# Nanobody design against dTDP-4-dehydrorhamnose 3,5-epimerase

Target, dTDP-4-dehydrorhamnose 3,5-epimerase from an Actinomycetes bacterium: MNQEHSRMKIKPGPIEGTHVWQMPHFQDVRGSLKKAYVAGESGSFPVPFQMFEHFFTYSKKNVFRGVHFQGDPHGVSKIVSIVQGKATDFLLDFREDSATYGNLKIQGMNSENPVSIYIPIGVAHGYIALENETIMSYKFDGFFCANCDGGISGEVINDYLPIDFAATIRSERDMNLQRVDSFKYETSCKR

Starting nanobody, numbered sequentially along the chain: QVKLEESGGGSVQAGGSLRLSCAASGHISGVINIGWFRQVPGKEREGVARIANVLKAPWYADSVRDRFTISQDNAKNTVYLQMNSLKLEDTAIYYCTLLMPGEENPYEQEIVWGQGTQVTVSS

Modelled complex:
């Protein structure tokens, strides 16, 4: 067995406070096993994380989701992992006090190299599915709040997509996200 | 191949101003940000200012905030650093930088460095 895949090795990402790792995984003649979360010292993250919601997205090829974050007062950090398929993941730093403010990070994700990303509050996230039946896992350190849920149009990252943004498949909500010209993102959030 | 051409360095008395320019040429699609680092001899390079390509918003190190202004001319692929109220501690070699996706692995990020231009502030 390849021992390299049996260890969680969390590395800082290039956007301040993000972290990236390969999920521990094992293969044999039956297929594979991937560990999506390991609590305690062997799977510890460098920051506290308490999972309140865990959900999956199922996407057809060329579906674009994003670019989203959940703002104050119900801000959410998240762990995003690829379960199946292939995707390009995008992180965009909206935190004005961050040393990486405004930076974009592009991350390739596929089921044979099963990457996970920790995304702090204030870093927006999106992805494009590169295959049918692409499944992404989301762990939220808080609850989804529709009033705090927001984002910016993915057209802003068109130059970094493998196809024109206009050709992507998107929800009506994602088609109506604000453009980058309105740099200040405001959300109102009440429970 | 990406190339960076810097200009505008020189000597100035404390309290004075200088304007640095950096023109980028070559294959620059995919640039994540463009900006400036500086280095005092014998010390590590530090970020000074940058403009992220996607958000078009500037970032400044705390030590230069309110004194330095970064701007760009997209038509010329040129970035400018206006340095006002210069202090002795601003003396350094200033490097223009681009943050780019990696040549062999676009999921890695690499910094392309200019040649550097000397800025000297005297009393």
């Amino acid at each position: 067995m390849n021992q390299e895949h049996s260890r969680m090795k969390i590395k800082p990402g290039p956007i301040e406070g993000t972290h990236v790792w390969q999920m521990p995984h094992f293969q044999d003649v039956r297929g594979s096993l991937k560990k999506a979360y390991v609590a305690g010292e062997s799977g510890s993250f460098p920051v506290p994380f308490q999972m309140f919601e865990h959900f999956f997205t199922y996407s057809k090829k060329n579906v674009f989701r994003g670019v989203h974050f959940q703002g104050d007062p119900h801000g959410v950090s998240k762990i995003v992992s690829i379960v199946q398929g292939k995707a390009t993941d995008f992180l965009l730093d909206f935190r004005e006090d961050s040393a990486t403010y405004g930076n974009l990070k592009i991350q390739g994700m596929n089921s044979e190299n099963p990457v996970s990303i920790y995304i702090p509050i204030g870093v927006a996230h999106g992805y494009i599915a590169l295959e049918n039946e692409t499944i992404m896992s989301y762990k939220f350190d808080g609850f989804f709040c529709a009033n705090c849920d927001g984002g910016i149009s993915g057209e802003v990252i068109n130059d970094y997509l493998p196809i024109d943004f206009a050709a992507t498949i998107r929800s009506e909500r994602d088609m109506n996200l604000q453009r980058v010209d309105s740099f200040k993102y405001e959300t109102s959030c009440k429970r | 191949q990406v190339k960076l051409e810097e200009s505008g360095g020189g000597s100035v008395q404390a309290g004075g101003s200088l304007r640095l320019s950096c023109a980028a040429s070559g294959h620059i699609s995919g640039v994540i940000n463009i900006g400036w680092f500086r280095q005092v001899p014998g010390k590590e390079r530090e970020g000074v200012a940058r403009i992220a390509n996607v958000l078009k918003a500037p970032w400044y190190a705390d030590s230069v905030r309110d004194r330095f202004t970064i701007s760009q001319d997209n038509a010329k692929n040129t970035v400018y650093l206006q340095m006002n109220s210069l202090k002795l501690e601003d003396t350094a070699i200033y490097y223009c930088t681009l943050l780019m996706p990696g040549e062999e692995n676009p999921y890695e990020q690499e910094i392309v460095w200019g040649q550097g231009t000397q800025v000297t502030v005297s009393s």

All structures and effects on binding described here came from computation, not from experiment.

## CDR1 and CDR2 near the target's Leu104 and Tyr160

Trial 1 made Val54Pro in CDR2, which was predicted to bind far worse than the parent, at this point the starting design. Val54 had nestled against a hydrophobic patch formed by the target's Leu92, Leu104, Val156, Ile157 and Tyr160. With proline, no reliable complex emerged. Proline is also nonpolar, but its ring restricts the backbone and removes the amide hydrogen, so the loop may have been unable to fit the patch.

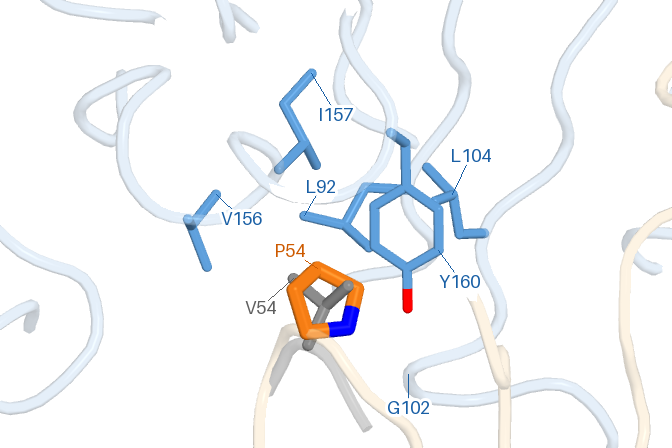
Val54Pro beside the target's Leu92, Leu104, Val156, Ile157 and Tyr160, with the old side chain in gray, the new one in orange and target residues in blue. Here and below, any dashes link polar atoms that lie close in one sampled model; a bond that most other predictions lack is treated as absent in the text.

With Ile32Trp in CDR1, tested in trial 2, predicted binding weakened sharply. Ile32 had rested against the target's Asn103 and Leu104, whereas the variant could not be placed on the target with confidence. The broad, rigid indole probably needed more room than this site offered.

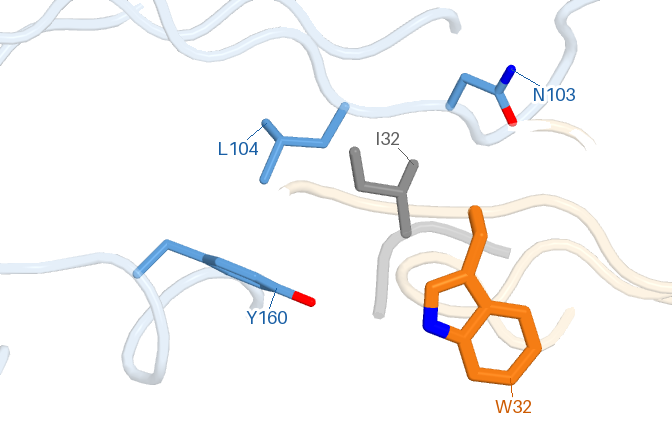
Ile32Trp with the target's Asn103, Leu104 and Tyr160.

Trial 3 combined Gly30Leu in CDR1 with Val54Asn, and the variant was expected to bind much less tightly than the parent. Gly30 had only grazed the target's Tyr160, while Val54 had occupied the hydrophobic patch. Again there was no dependable pose. Burying a polar amide among nonpolar side chains is a plausible cause, but the leucine may also have contributed.

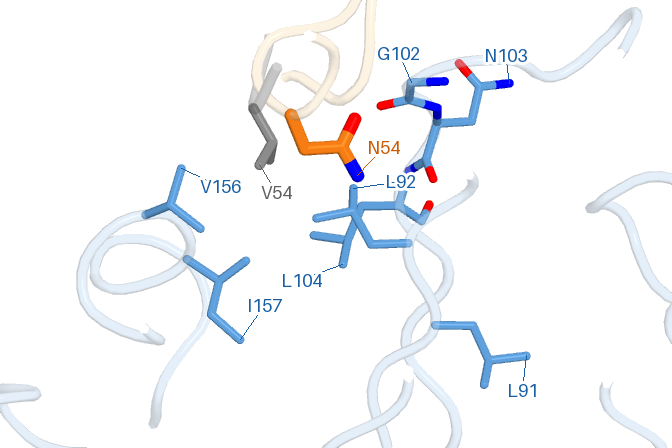
Val54Asn, with the variant laid onto the parent's pose, near the target's Leu92, Leu104, Val156 and Ile157.

## CDR3 and CDR1 along the target's central strand

Relative to the parent, Gln109Asn in CDR3 was predicted to bind better in trial 4. Gln109 had hydrogen-bonded to the backbone of the target's Leu104 and leaned on its Pro14 and Lys105. Asparagine, one carbon shorter, kept the hydrogen bond and gave up the packing.

The pose shifted as well. The binder's Arg50 gained a hydrogen bond to the backbone of the target's Tyr101, and the binder's Pro101 met the target's Ile106. The backbone hydrogen bond to the target's Lys105 passed from the binder's Tyr107 to its Gly102. Tyr107 also left the target's Ile106, and the binder's Val54 left the target's Leu104. The shorter amide may have let the nanobody settle more favorably along the strand. This variant became the parent.

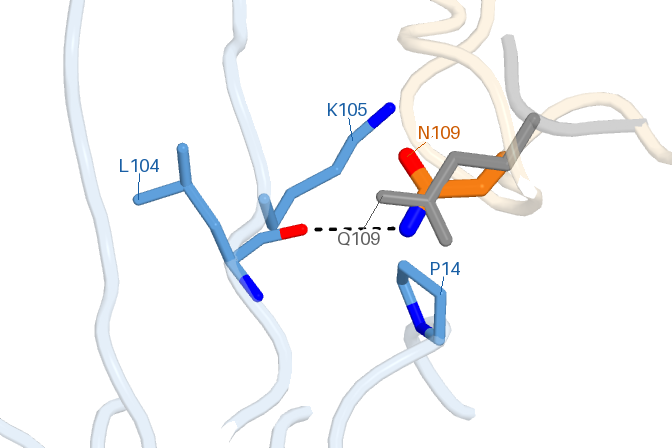
Gln109Asn with the target's Pro14, Leu104 and Lys105.

With Gly30Trp in trial 5, computed binding fell steeply. Where glycine had only brushed the target's Tyr160, tryptophan lay against both that residue and the target's Ile106, and the binder's Val54 regained the target's Leu104. These added contacts did not explain the loss, and the parent was kept.

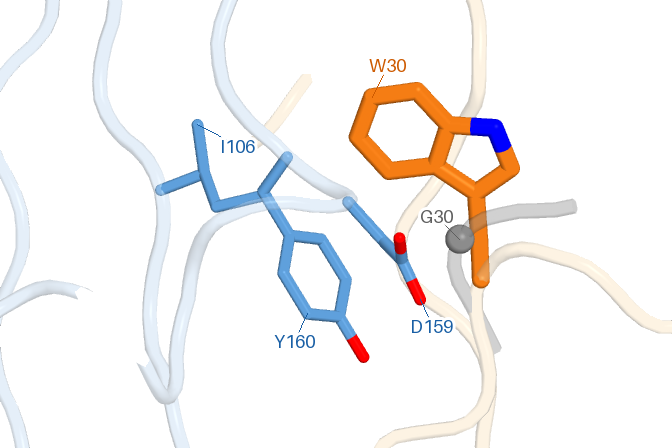
Gly30Trp with the target's Ile106, Asp159 and Tyr160.

The trial 6 variant, carrying Leu99Asn and Pro106Val in CDR3, was expected to bind less tightly than the parent. Binder position 99 stayed at the fringe of the target's Asn103. Valine kept the proline's contact with the target's Val20 and added its Gln107 and Val115, but the binder's Glu103 lost a backbone hydrogen bond to that same Gln107. The extra packing may not have made up for a disturbed loop, although neither change was tested alone.

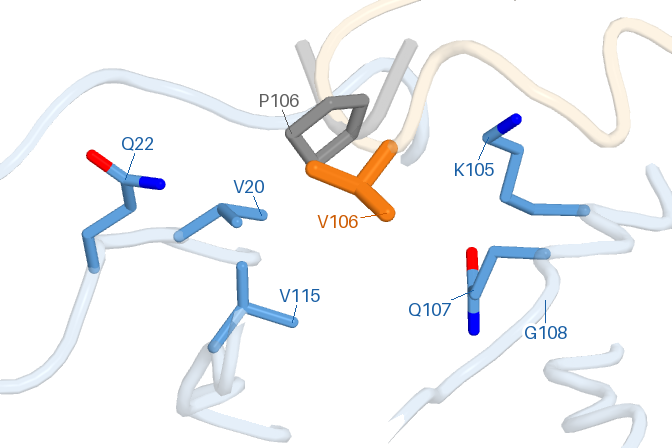
Pro106Val among the target's Val20, Lys105, Gln107 and Val115.

## CDR2 and CDR3 on the flanking surfaces

Trial 7 paired Leu55Lys in CDR2 with Tyr107Leu in CDR3, and was predicted to bind far worse than the parent. Leu55 had sat against the target's Leu92, Phe94, Tyr101 and Gly102, and Tyr107 against its Lys11 and Val20. The variant had no trustworthy binding pose. A charged amine would suit the largely nonpolar surroundings of Leu55 poorly, but the loss of the tyrosine ring could also have mattered.

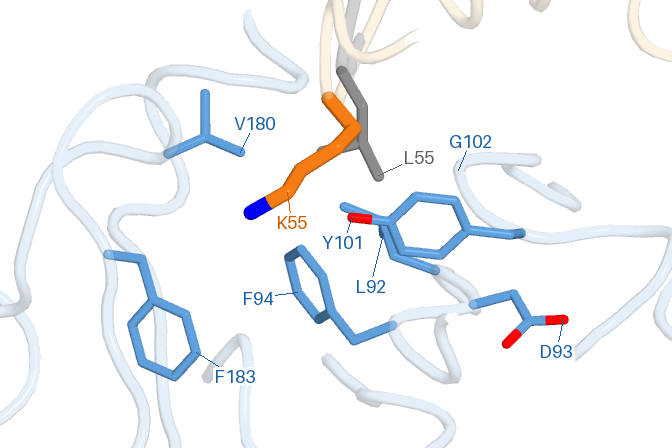
Leu55Lys with the target's Leu92, Phe94, Tyr101 and Gly102.

With Asn105Asp and Tyr107Gly in trial 8, modelled binding weakened. The binder's Asn105 had used its backbone to hydrogen-bond to the target's Lys105, whereas the aspartate only skimmed the target's Gln107 and Gly108. Gly107 bonded to Lys105 instead, but had no side chain to cover the target's Lys11 and Val20.

Nearby, the binder's Gly102 lost its backbone hydrogen bond to the target's Lys105, and the binder's Glu103 lost its hold on the target's Ile106 and Gln107. CDR3 appeared to have rearranged, whether because of the new charge, the flexible glycine or both.

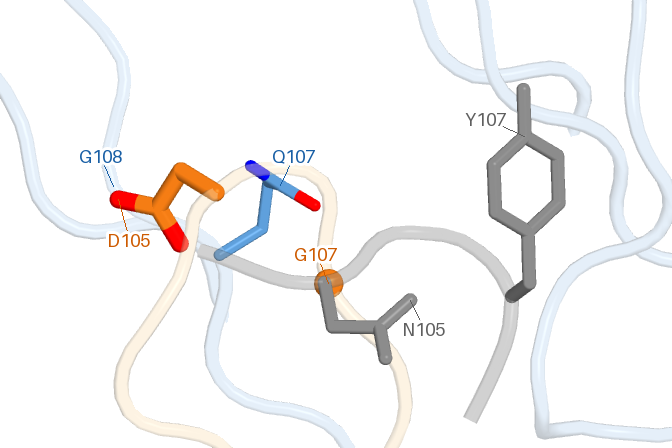
Asn105Asp and Tyr107Gly, with the old binder laid onto the new pose, near the target's Gln107 and Gly108.

The Lys56Arg variant of trial 9 was expected to bind about as well as the parent. Neither side chain at this CDR2 position made a lasting contact with the target, so exchanging one long, positive residue for another presumably changed little. Lysine was retained.

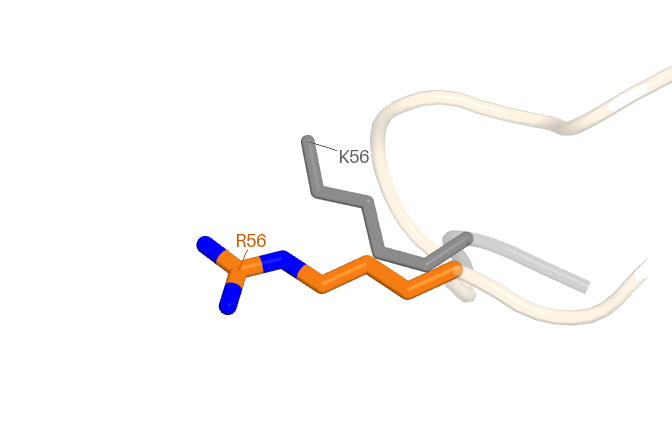
Lys56Arg, with no target residue close enough to be drawn.

## The loops facing the target's Tyr101 to Gly108

Relative to the parent, Asn109Ser was predicted to bind far worse in trial 10. Asn109 had hydrogen-bonded to the backbone of the target's Leu104, and with serine no convincing complex was found. Both glutamine and asparagine had made this bond, which suggests that the site needed an amide or simply more reach than serine has.

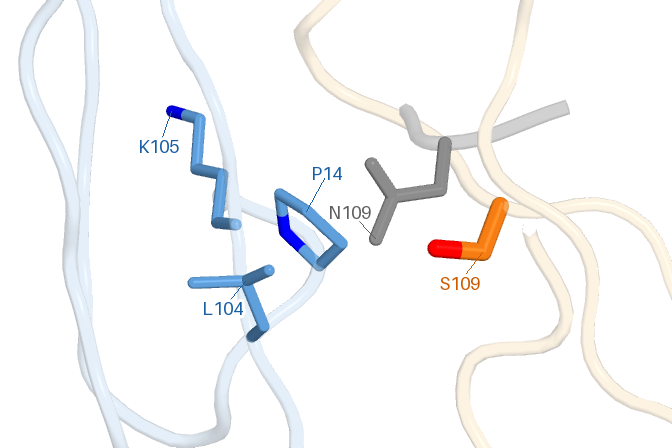
Asn109Ser with the target's Pro14, Leu104 and Lys105.

With Ala57Leu in CDR2 and Pro106Arg in CDR3, predicted binding dropped heavily in trial 11. Leucine packed against the target's Tyr101, which alanine had hardly reached. Arginine gave up the proline's contact with the target's Val20 and made a backbone hydrogen bond to its Lys105.

The binder's Tyr107 also gained a backbone bond to that lysine, and its Glu104 paired with the backbone of the target's Gly108. However, the binder's Gly102 and Glu103 lost their contacts with the target's Lys105, Ile106 and Gln107. The new arrangement of CDR3 may have been less favorable, but the effects of the two changes could not be separated.

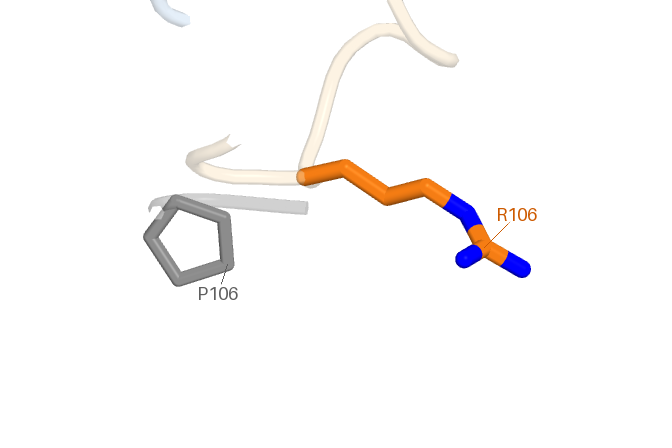
Pro106Arg, with the old binder laid onto the new pose and no target residue close enough to be drawn.

The Ala52Ser variant of trial 12 was expected to bind more tightly than the parent. In CDR2, Ala52 had packed against the target's Gly102. Serine kept that contact and added a hydrogen bond to the glycine's backbone. A glycine leaves its main chain accessible, and a small hydroxyl could probably reach it without crowding.

The pose moved again. The binder's Gly30 gained a backbone hydrogen bond to the target's Tyr160, and the binder's Ile32 packed against that tyrosine. The binder's Val54 traded Tyr160 for the target's Leu104. In CDR3, Gly102 lost its bond to the target's Lys105, and Glu103 came away from the target's Ile106. The variant, now holding Ser52 and Asn109, became the parent.

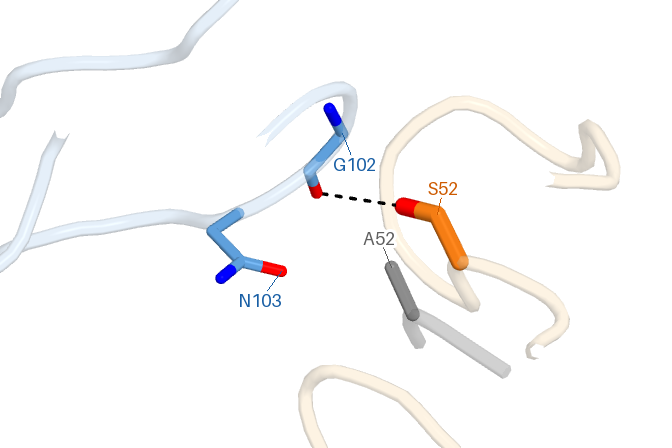
Ala52Ser with the target's Gly102 and Asn103.

Trial 13 introduced Leu55Trp and Leu99Tyr, which together were predicted to bind far worse than the parent. Leu55 had lain against the target's Leu92, Phe94, Tyr101 and Gly102, and Leu99 against its Asn103. The variant could not be positioned reliably. Either aromatic ring may have been too large for a space that had accommodated leucine.

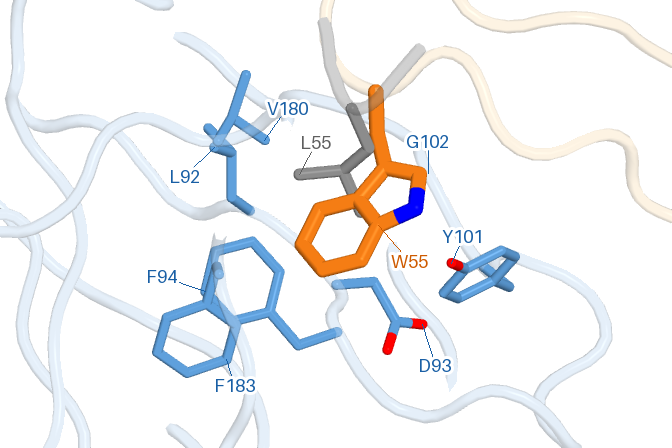
Leu55Trp with the target's Leu92, Phe94, Tyr101 and Gly102.

## The edges near the target's Asp159 and Ala99

With Gly30Trp, tried on this newer parent in trial 14, predicted binding held about steady. Glycine's backbone hydrogen bond to the target's Tyr160 was lost, and tryptophan made only glancing contact with that residue. The same change had been very costly in trial 5, so its effect seemed to depend on the pose and the surrounding sequence. It was not carried forward.

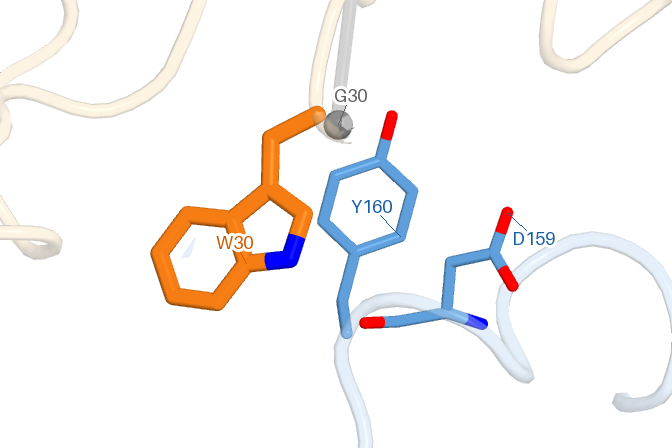
Gly30Trp beside the target's Asp159 and Tyr160.

The trial 15 variant, with Gly30Arg and Pro106Ile, was expected to bind more tightly than the parent. Arg30 kept the backbone hydrogen bond to the target's Tyr160, packed against that residue and added a hydrogen bond to the backbone of the target's Asp159. Arginine's flexible stem can lie along an aromatic ring while its tip donates to a carbonyl.

Isoleucine, like the proline before it, made only marginal contact with the target's Ile106. Elsewhere, the binder's Val54 returned to the target's Tyr160, and the binder's Tyr107 gained a hydrogen bond to the target's Thr88. The arginine made the more visible contacts, but the isoleucine could have helped by reshaping CDR3. Both were carried forward in the new parent.

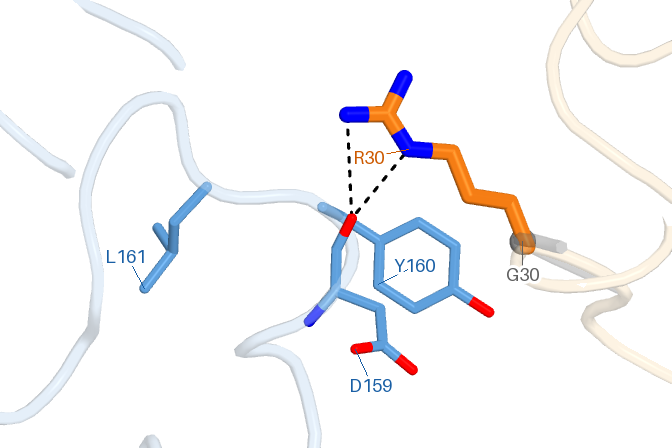
Gly30Arg with the target's Asp159, Tyr160 and Leu161.

Relative to that parent, Arg50Met in CDR2 was predicted to bind worse in trial 16. Arg50 had hydrogen-bonded to the backbone of the target's Ala99 and Tyr101. Methionine, which has no comparable donor, packed against the target's Ile10 instead.

The pose shifted, bringing the binder's Phe37 onto the target's Ile10, Lys11 and Pro12. Meanwhile, the binder's Val54 left the target's Tyr160, its Ala57 left the target's Tyr101, and its Trp59 lost a hydrogen bond to the backbone of the target's Ser98. Arginine had probably held CDR2 in place against this loop, and it was kept.

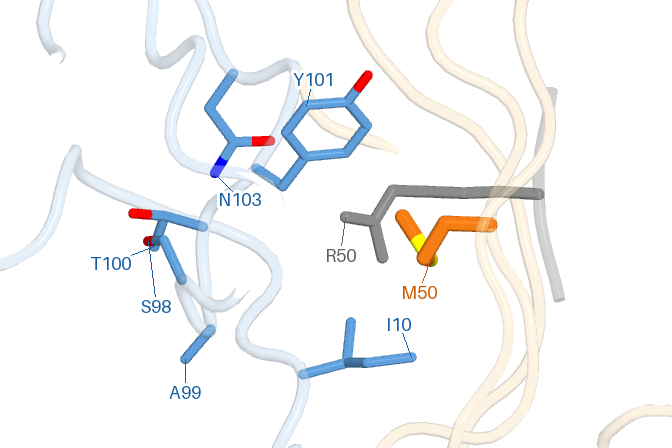
Arg50Met with the target's Ile10, Ser98, Ala99 and Tyr101.

## What this target wants from a binder

The best design came from trial 15 and carried Gly30Arg, Ala52Ser, Pro106Ile and Gln109Asn. It was predicted to bind far better than the starting nanobody, with a confidently modelled interface.

Final design: QVKLEESGGGSVQAGGSLRLSCAASGHISRVINIGWFRQVPGKEREGVARISNVLKAPWYADSVRDRFTISQDNAKNTVYLQMNSLKLEDTAIYYCTLLMPGEENIYENEIVWGQGTQVTVSS

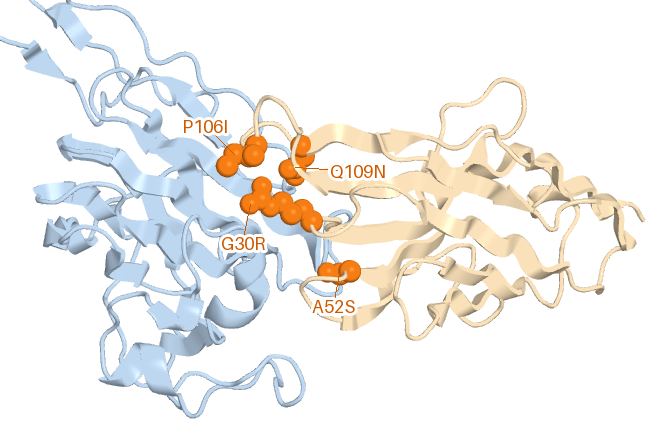
The whole final complex, with the target in pale blue, the binder in pale orange and the side chains that differ from the start as orange spheres.

The predictions favored side chains able to hydrogen-bond to the target's exposed backbone. On the binder, these were arginine at 50 for the target's Ala99 and Tyr101, serine at 52 for its Gly102, and asparagine at 109 for its Leu104. Arginine at binder position 30 fitted the same pattern at the target's Asp159, although it was only tested together with Pro106Ile.

The predictions also favored medium-sized aliphatic residues on the hydrophobic surface. The binder's Ile32 and Val54 covered the region around the target's Leu104 and Tyr160, and its Leu55 covered the target's Leu92, Phe94 and Tyr101. The binder's Tyr107 lay along the target's Lys105 to Gly108 and bonded to its Thr88, though it too was only changed in pairs. The binder's Val31, Asn33 and Trp59 supplied further hydrogen bonds but were never varied.

The clearest changes to avoid, by these predictions, were proline at binder position 54, tryptophan at 32, serine at 109 and methionine at 50. Tryptophan at 30 was neutral at best. Asparagine at 54 and lysine or tryptophan at 55 were suspect, on the weaker evidence of paired changes. Extra packing alone was a poor guide, since several variants gained it and were still predicted to bind worse.